The target was bacterial 2-amino-4-hydroxy-6-hydroxymethyldihydropteridine pyrophosphokinase.

Target sequence: MSTTLHKAIIGVGSNIDPWTHIEKAEQILASEADLRGIAAYAVTKPVGVTDQTDFVNGAYYVVTPLEREQFVAFLKDVENRLGRVRGPQKFGPRTMDLDLVAWDEDVLDKDFYRYDHVRIPVSELIDRYQLKLRKQKMNHIEEEEHGSAKRFTESD

Starting nanobody, numbered sequentially along the chain: QVQLVESGGGMVQPGGSLRLSCAASGFTVSSYVMSWVRRAPGKGPEWVSTISPIRGIPSYADSVKGRFTISRDNAKNTLYLQMNSLKPEDTALYYCTAIIFDPGGSPDDVKEYWGQGTQVTVSS

The predicted pose of the binder on its target:
Amino acid sequence: MSTTLHKAIIGVGSNIDPWTHIEKAEQILASEADLRGIAAYAVTKPVGVTDQTDFVNGAYYVVTPLEREQFVAFLKDVENRLGRVRGPQKFGPRTMDLDLVAWDEDVLDKDFYRYDHVRIPVSELIDRYQLKLRKQKMNHIEEEEHGSAKRFTESD
Amino acid sequence: QVQLVESGGGMVQPGGSLRLSCAASGFTVSSYVMSWVRRAPGKGPEWVSTISPIRGIPSYADSVKGRFTISRDNAKNTLYLQMNSLKPEDTALYYCTAIIFDPGGSPDDVKEYWGQGTQVTVSS
């Protein structure tokens, strides 16, 4: 059995019945992985268009004995269980996105440097759990000086 | 090369049992997420069950809990689905699936592999 444990930070986003799917995702992560922390969720309300749904973003901190590839596959499986349509039809509801943002000391998702809806919840977990991240791996330090990053918007 | 071959389907009366097998090659079944997915006539795919890598933690759709059991045999590199108390609603083409990370890609480059499926028909 592997004795190596890895630290994962997962970004979450949902705009289809988000609180129901968030509750289910938390239950799966708590029961099937070692869920250590949940950042405060952020809600973005629609502006100017009344038929848009709320967008909820957050982050999770998980410790896992899985290798990175296995853990990414686990996250995709959780998305599938929560109603993502598989196979040649990709039209089903996209209920939740679970993205691996950081793995051990490495930031893997550049959106951490670009968007407040990723940076804020992930930074909360980093600060709360005193996690160490290697920032030199991103060649975007100059690009982060702008304070108004675009909100992460799923466009399919 | 990754291959998934399902077997064990057939016709059975309501209340009966079947065991599906999925022989895997090109990867180790205990190292990756493996699932059963079914497609009933005229319907889209429905997730049935998943077994986690390493720890082998099973999860089930509500419609099959208590009746179906997912398992694997690491020595035979084979995934199983034991189906008990079968109902006509369980009639479907059953697929074995694996989600395998592409070692040359980015962290979110996973590939989903499907077998050809095995037919299960539950009727009187």
């Amino acid at each position: 059995m592997s004795t190596t444990l890895h630290k994962a930070i997962i970004g979450v986003g949902s705009n289809i019945d988000p609180w129901t799917h968030i509750e289910k995702a938390e239950q799966i992560l708590a029961s099937e992985a070692d869920l250590r922390g949940i950042a405060a969720y952020a809600v973005t309300k629609p502006v100017g268009v009344t038929d848009q749904t709320d967008f909820v973003n957050g982050a999770y901190y998980v410790v896992t004995p899985l290798e990175r590839e296995q853990f990414v596959a686990f996250l995709k499986d959780v998305e599938n269980r929560l109603g993502r349509v598989r196979g040649p039809q990709k039209f089903g509801p996209r209920t939740m996105d679970l993205d691996l943002v950081a793995w051990d000391e490495d930031v893997l998702d550049k959106d951490f440097y670009r968007y407040d809806h990723v940076r804020i919840p992930v930074s909360e977990l980093i600060d709360r759990y005193q996690l160490k991240l290697r920032k030199q791996k991103m060649n975007h330090i100059e690009e982060e000086e702008h304070g108004s990053a675009k909100r992460f918007t799923e466009s399919d | 090369q990754v291959q998934l071959v399902e077997s064990g389907g057939g016709m059975v009366q309501p209340g009966g049992s079947l065991r599906l097998s999925c022989a895997a090659s090109g990867f180790t079944v205990s190292s990756y997420v493996m699932s059963w997915v079914r497609r009933a006539p005229g319907k889209g795919p429905e997730w049935v069950s998943t077994i986690s890598p390493i720890r082998g933690i099973p999860s089930y759709a509500d419609s099959v809990k208590g009746r179906f059991t997912i398992s694997r045999d690491n020595a035979k590199n084979t995934l199983y689905l034991q189906m008990n108390s079968l109902k006509p609603e369980d009639t479907a083409l059953y697929y074995c699936t694996a989600i395998i990370f592409d070692p040359g890609g980015s962290p979110d480059d996973v590939k989903e592999y499907w077998g050809q499926g095995t037919q299960v028909t539950v009727s009187s």

All structures and binding outcomes here were computed from models of the complex, not measured.

## Variant 1: I99P

Ile99, in the binder's CDR3 loop, lay against the target's helical residues Ala73, Lys76 and Asp77. Following I99P, predicted affinity decreased relative to the starting design, which remained the parent sequence. The variant could not be placed reliably on the target. Proline may have removed useful contact surface or bent the loop unfavorably.

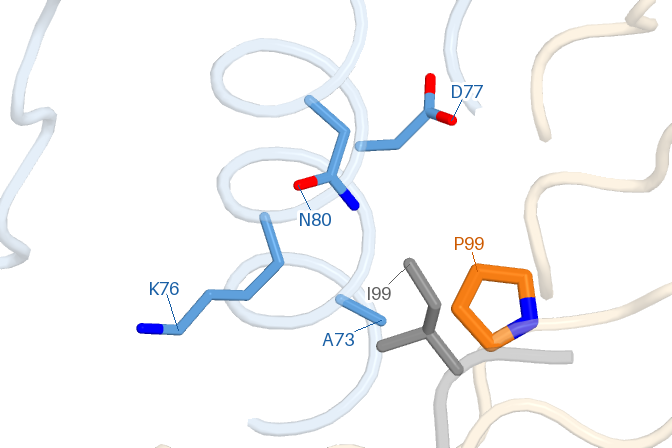
I99P beside target Ala73, Lys76, Asp77 and Asn80, with the old side chain gray, the new one orange and target residues blue. Each close-up shows one of several predicted models, with close polar atoms joined by dashes; the text follows the consensus of the predictions, so the two can differ.

## Variant 2: V33P

Val33 in CDR1 touched target Ala73, Phe74 and Asp77. Introduced into the parent sequence, V33P produced a gain in predicted binding and was carried forward.

Pro33 kept the contacts with Ala73 and Asp77 but not Phe74. Meanwhile, binder Tyr32 reached target Gln70 and Ala73, and binder Val110 also met Ala73. The compact ring may have let its neighbors settle closer to the helix.

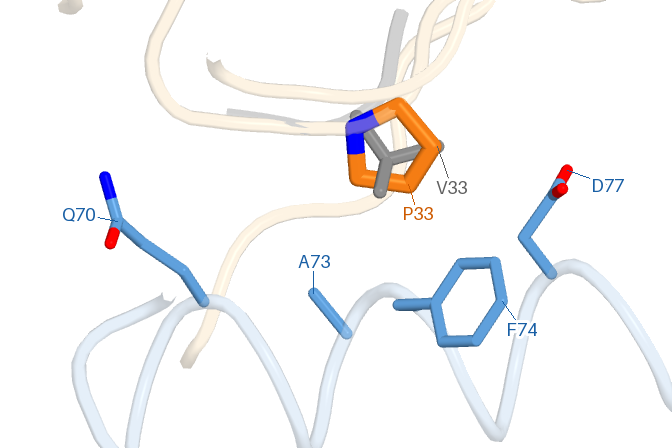
V33P with target Gln70, Ala73, Phe74 and Asp77.

## Variant 3: I100V

Ile100 in CDR3 had no consistent contact with the target. As a result of I100V, predicted affinity was neither gained nor lost, and the parent sequence stayed. Valine found no partner either, so the deleted methyl group probably contributed little.

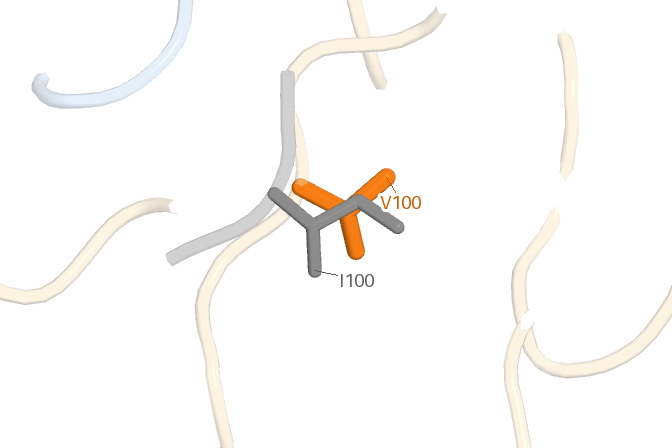
I100V, with no target residue near enough to draw.

## Variant 4: F101N

Phe101 in CDR3 rested against target Glu69. Predicted affinity was maintained after F101N, which was not adopted. Asparagine touched the same glutamate, suggesting that this contact did not require an aromatic ring.

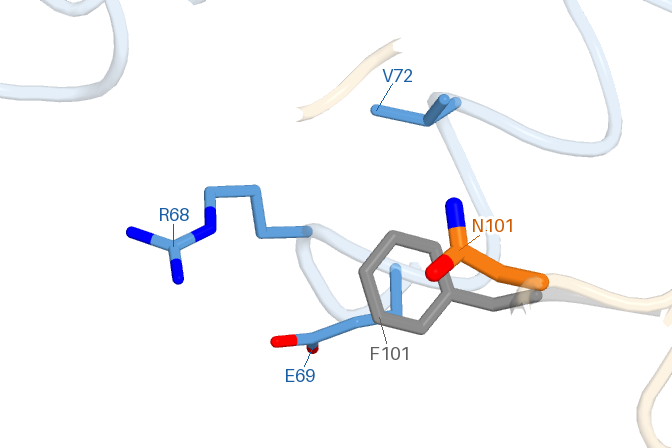
F101N with target Arg68, Glu69 and Val72.

## Variant 5: I54V and I57R

In CDR2, Ile54 contacted target Leu66, and Ile57 contacted target Glu32. Together, I54V and I57R produced a loss in predicted binding and were dropped.

Val54 touched both Leu66 and Glu32, while Arg57 only grazed target Ser31 and Glu32. Arginine may have given up a snug contact without earning a salt bridge, although neither substitution was tested alone.

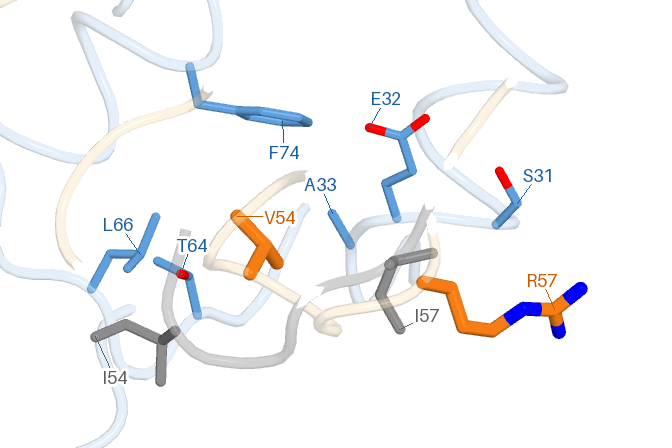
I54V and I57R, with the old binder overlaid on the new pose, near target Ser31, Glu32 and Leu66.

## Variant 6: S31D and Y32E

Binder Ser31 made a backbone hydrogen bond to target Gln70, and binder Tyr32 leaned on Gln70 and Ala73. With S31D and Y32E, modeled affinity was essentially unchanged, and neither was kept.

Asp31 preserved the hydrogen bond, as a backbone interaction allows, while Glu32 only brushed Ala73. The tyrosine's contacts seemed dispensable, unless the two substitutions offset each other.

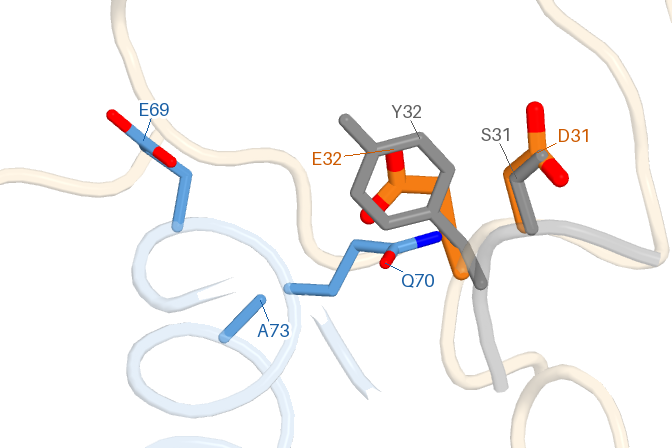
S31D and Y32E with target Glu69, Gln70 and Ala73.

## Variant 7: I54Y

I54Y put an aromatic ring in place of the isoleucine touching target Leu66. Predicted affinity held level, and the parent sequence was retained. Tyr54 spread across target Met1, Pro65 and Leu66, but binder Ser31 lost its hydrogen bond to target Gln70. The gain and the loss may have canceled.

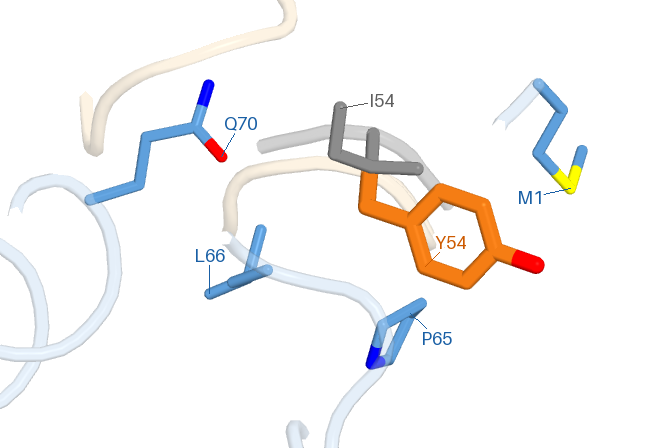
I54Y with target Met1, Pro65, Leu66 and Gln70.

## Variant 8: P33K

Binder Pro33 sat against target Ala73 and Asp77. Introducing P33K produced a large loss in predicted binding, so proline stayed. The model gave no dependable arrangement for the complex. Lysine could in principle pair with Asp77, but its long side chain probably lacked room so close to the helix.

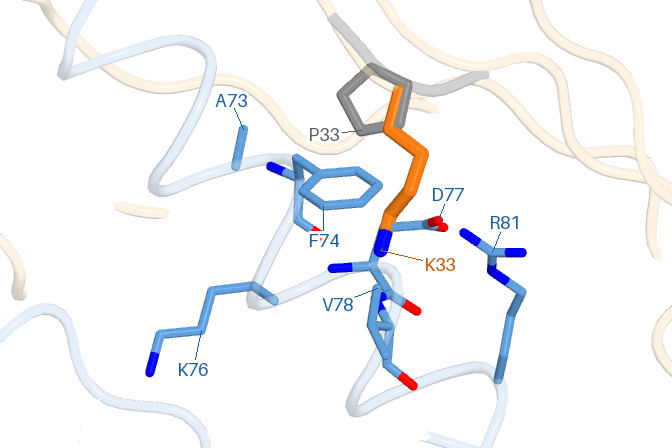
P33K overlaid on the earlier pose, with target residues including Ala73, Phe74 and Asp77.

## Variant 9: T50W

Thr50 in CDR2 touched target Arg81. As a result of T50W, predicted affinity fell sharply, and the variant was discarded. Its position on the target was too uncertain to assign contacts. Tryptophan can stack against arginine, but here its double ring was plausibly too bulky.

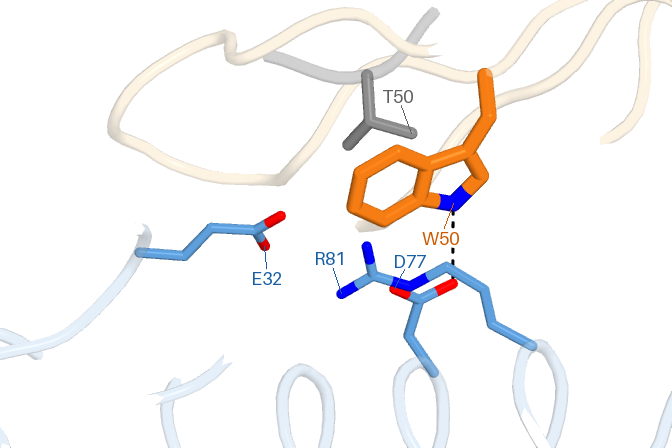
T50W with target Glu32, Asp77 and Arg81.

## Variant 10: T50E

T50E replaced the same threonine, next to target Arg81, with a negatively charged side chain. Predicted affinity increased, and this variant became the parent sequence.

Glu50 formed salt bridges with target Arg81 and Arg84, which likely outweighed repulsion from the nearby target Asp77. The whole binder also shifted. Its framework residues Val37 and Pro45 met target Lys90, the latter through a hydrogen bond between backbones. Binder Trp47 and Ser59 lost their interactions with Arg81, and binder Ser31 traded its hydrogen bond to target Gln70 for a simple contact.

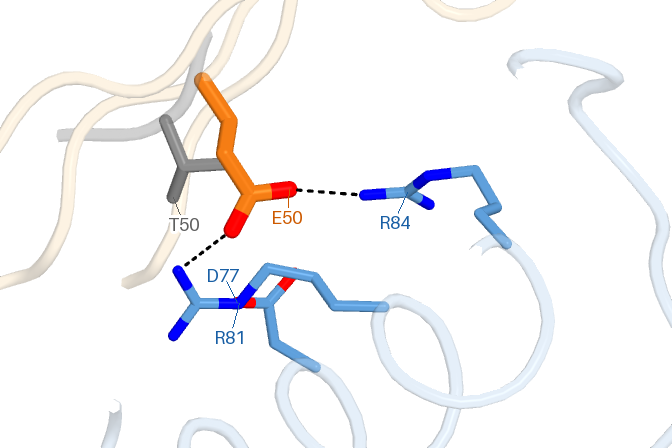
T50E with target Asp77, Arg81 and Arg84.

## Variant 11: P33L and R55Q

Binder Pro33 touched target Ala73 and Asp77. Arg55 in CDR2 lay along target Glu32 and Ala33 and hydrogen-bonded to the target backbone at Ser31 and Ala33. Combining P33L and R55Q produced a large loss in computed binding, and both were dropped.

No reliable model of the complex emerged. Leucine may have crowded the helix, and glutamine may have fallen short of arginine's backbone partners, but their effects could not be separated.

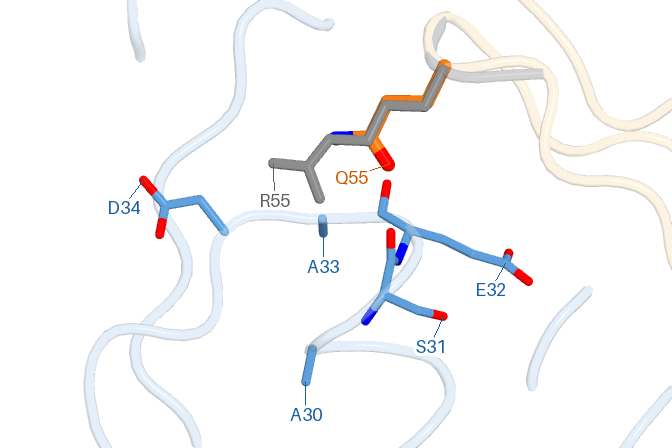
R55Q overlaid on the earlier pose, beside target Ala30 through Asp34.

## Variant 12: I100V

I100V came up again, now in a parent sequence whose Ile100 lightly brushed target Ala73. Predicted affinity was neither gained nor lost, and isoleucine stayed. Valine made no lasting contact, consistent with a position at the margin of the interface.

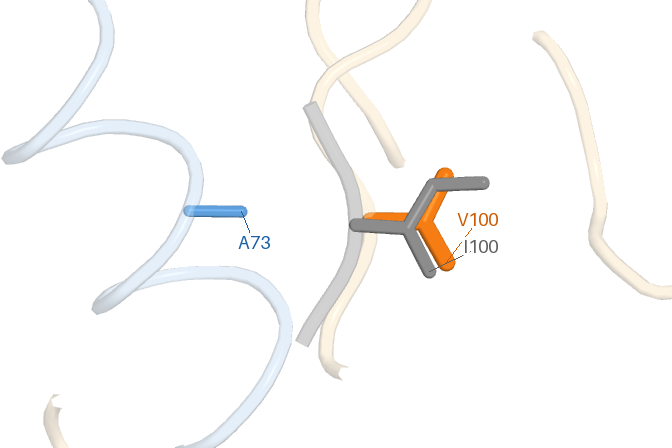
I100V with target Ala73.

## Variant 13: E50K and D108L

Binder Glu50 formed salt bridges with target Arg81 and Arg84, and Asp108 in CDR3 formed one with target Lys76. Following E50K and D108L, predicted affinity decreased, so the parent sequence stood.

Lys50 paired with target Asp77 and still touched Arg81, while Leu108 met target Val72. Framework interactions also disappeared, between binder Pro45 and target Lys90 and between binder Trp47 and target Pro88. The new salt bridge apparently could not make up for those removed, though either substitution could have driven the loss.

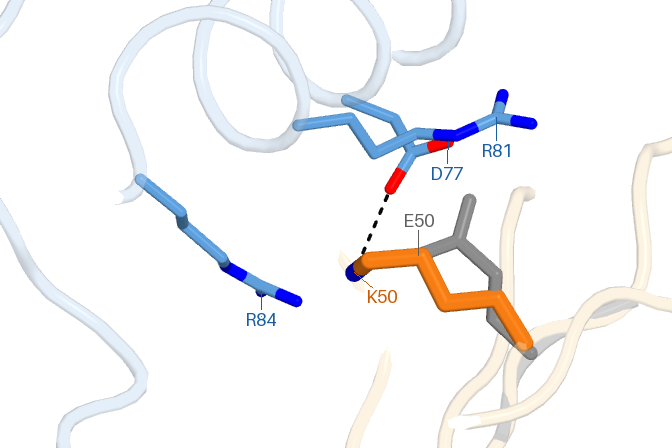
E50K with target Asp77, Arg81 and Arg84.

## Variant 14: I99L

Binder Ile99 still contacted target Ala73, Lys76 and Asp77. I99L produced no net change in predicted binding and was not kept. Leucine held on to Lys76 and Asp77 but let go of Ala73. Alongside the proline result, this suggested that a sizable aliphatic side chain on an ordinary backbone mattered more than its exact branching.

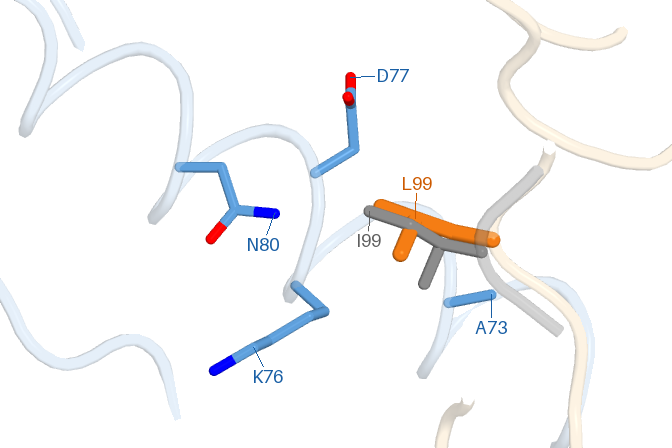
I99L with target Ala73, Lys76, Asp77 and Asn80.

## Variant 15: S30L and P33A

In CDR1, Ser30 had no regular target partner, while Pro33 touched target Ala73 and Asp77. As a result of S30L and P33A, the binder gained predicted affinity, and both were carried forward.

Leu30 reached target Met1, and the binder's new Ala33 touched only Asp77. Binder Arg55 added a hydrogen bond to the backbone of target Ala30, while binder Val110 lost contact with target Val72. The new hydrophobic contact, the smaller residue against the helix, or both could explain the gain.

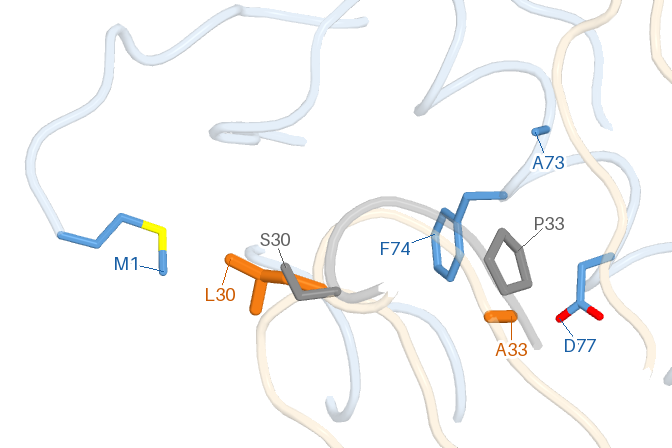
S30L and P33A with target Met1, Ala73, Phe74 and Asp77.

## Variant 16: R55I

Binder Arg55 now hydrogen-bonded to the target backbone at Ala30, Ser31 and Ala33. Predicted affinity decreased after R55I, and arginine was retained.

Ile55 touched only target Glu32, and binder Glu50 ended up near that same negative charge. An isoleucine side chain cannot donate hydrogen bonds, so losing the grip on the target backbone was the likely cost.

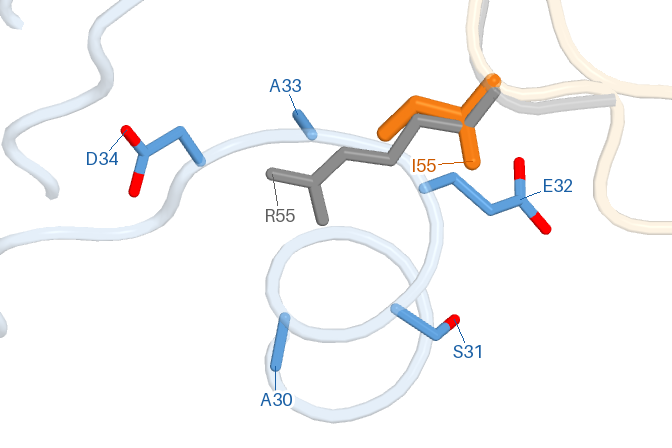
R55I beside target Ala30 through Asp34.

## Variant 17: A33M

Binder Ala33 rested against target Asp77. Introduced into the parent sequence, A33M produced a large loss in predicted binding and was rejected.

Met33 touched target Phe74 as well as Asp77, and binder Glu50 no longer sat near Asp77's like charge. These seemingly helpful changes did not explain the result. Given the earlier lysine and leucine variants, a limit on side-chain size was the simplest inference.

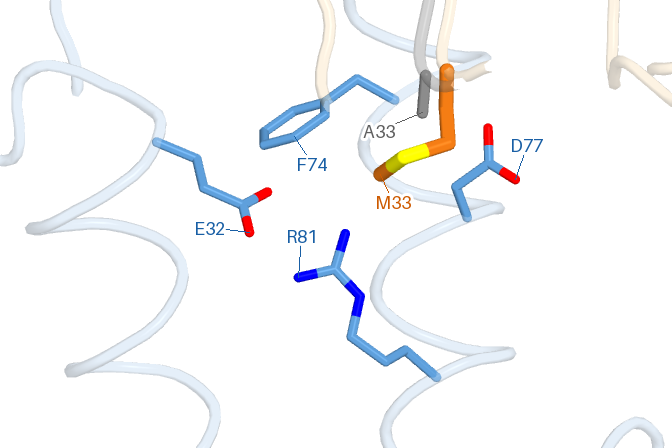
A33M with target Glu32, Phe74, Asp77 and Arg81.

## The final design

Variant 15 was the best overall, with predicted binding far better than that of the starting nanobody and a confidently modeled interface. Its net substitutions were S30L, V33A (by way of proline) and T50E.

Final sequence: QVQLVESGGGMVQPGGSLRLSCAASGFTVLSYAMSWVRRAPGKGPEWVSEISPIRGIPSYADSVKGRFTISRDNAKNTLYLQMNSLKPEDTALYYCTAIIFDPGGSPDDVKEYWGQGTQVTVSS

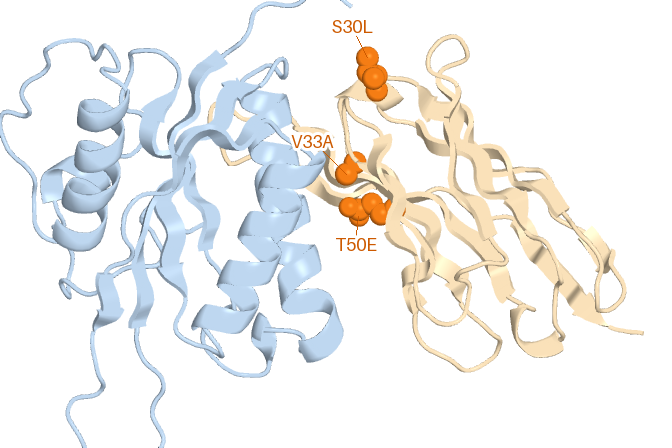
The final complex, with the target pale blue, the binder pale orange and side chains that differ from the start as orange spheres.

## What this target wants from a binder

The predictions favored a compact residue at binder position 33, facing the target helix at Asp77. Alanine and proline both appeared in improved designs. At position 50 they favored glutamate, paired with target Arg81, and at 55 an arginine able to hydrogen-bond to the target backbone at Ala30, Ser31 and Ala33. Position 99 accepted isoleucine or leucine against target Lys76 and Asp77.

The surrounding binder positions looked more forgiving. Isoleucine and tyrosine served about equally at 54, beside target Leu66, and the substitutions tried at 31, 32, 100 and 101 made little predicted difference. Leucine at 30 may have helped by reaching target Met1, but was never tested alone.

The predictions argued most strongly against long side chains at binder position 33 and tryptophan at 50. They also disfavored proline at 99, replacing Arg55, and the pairs E50K with D108L and I54V with I57R.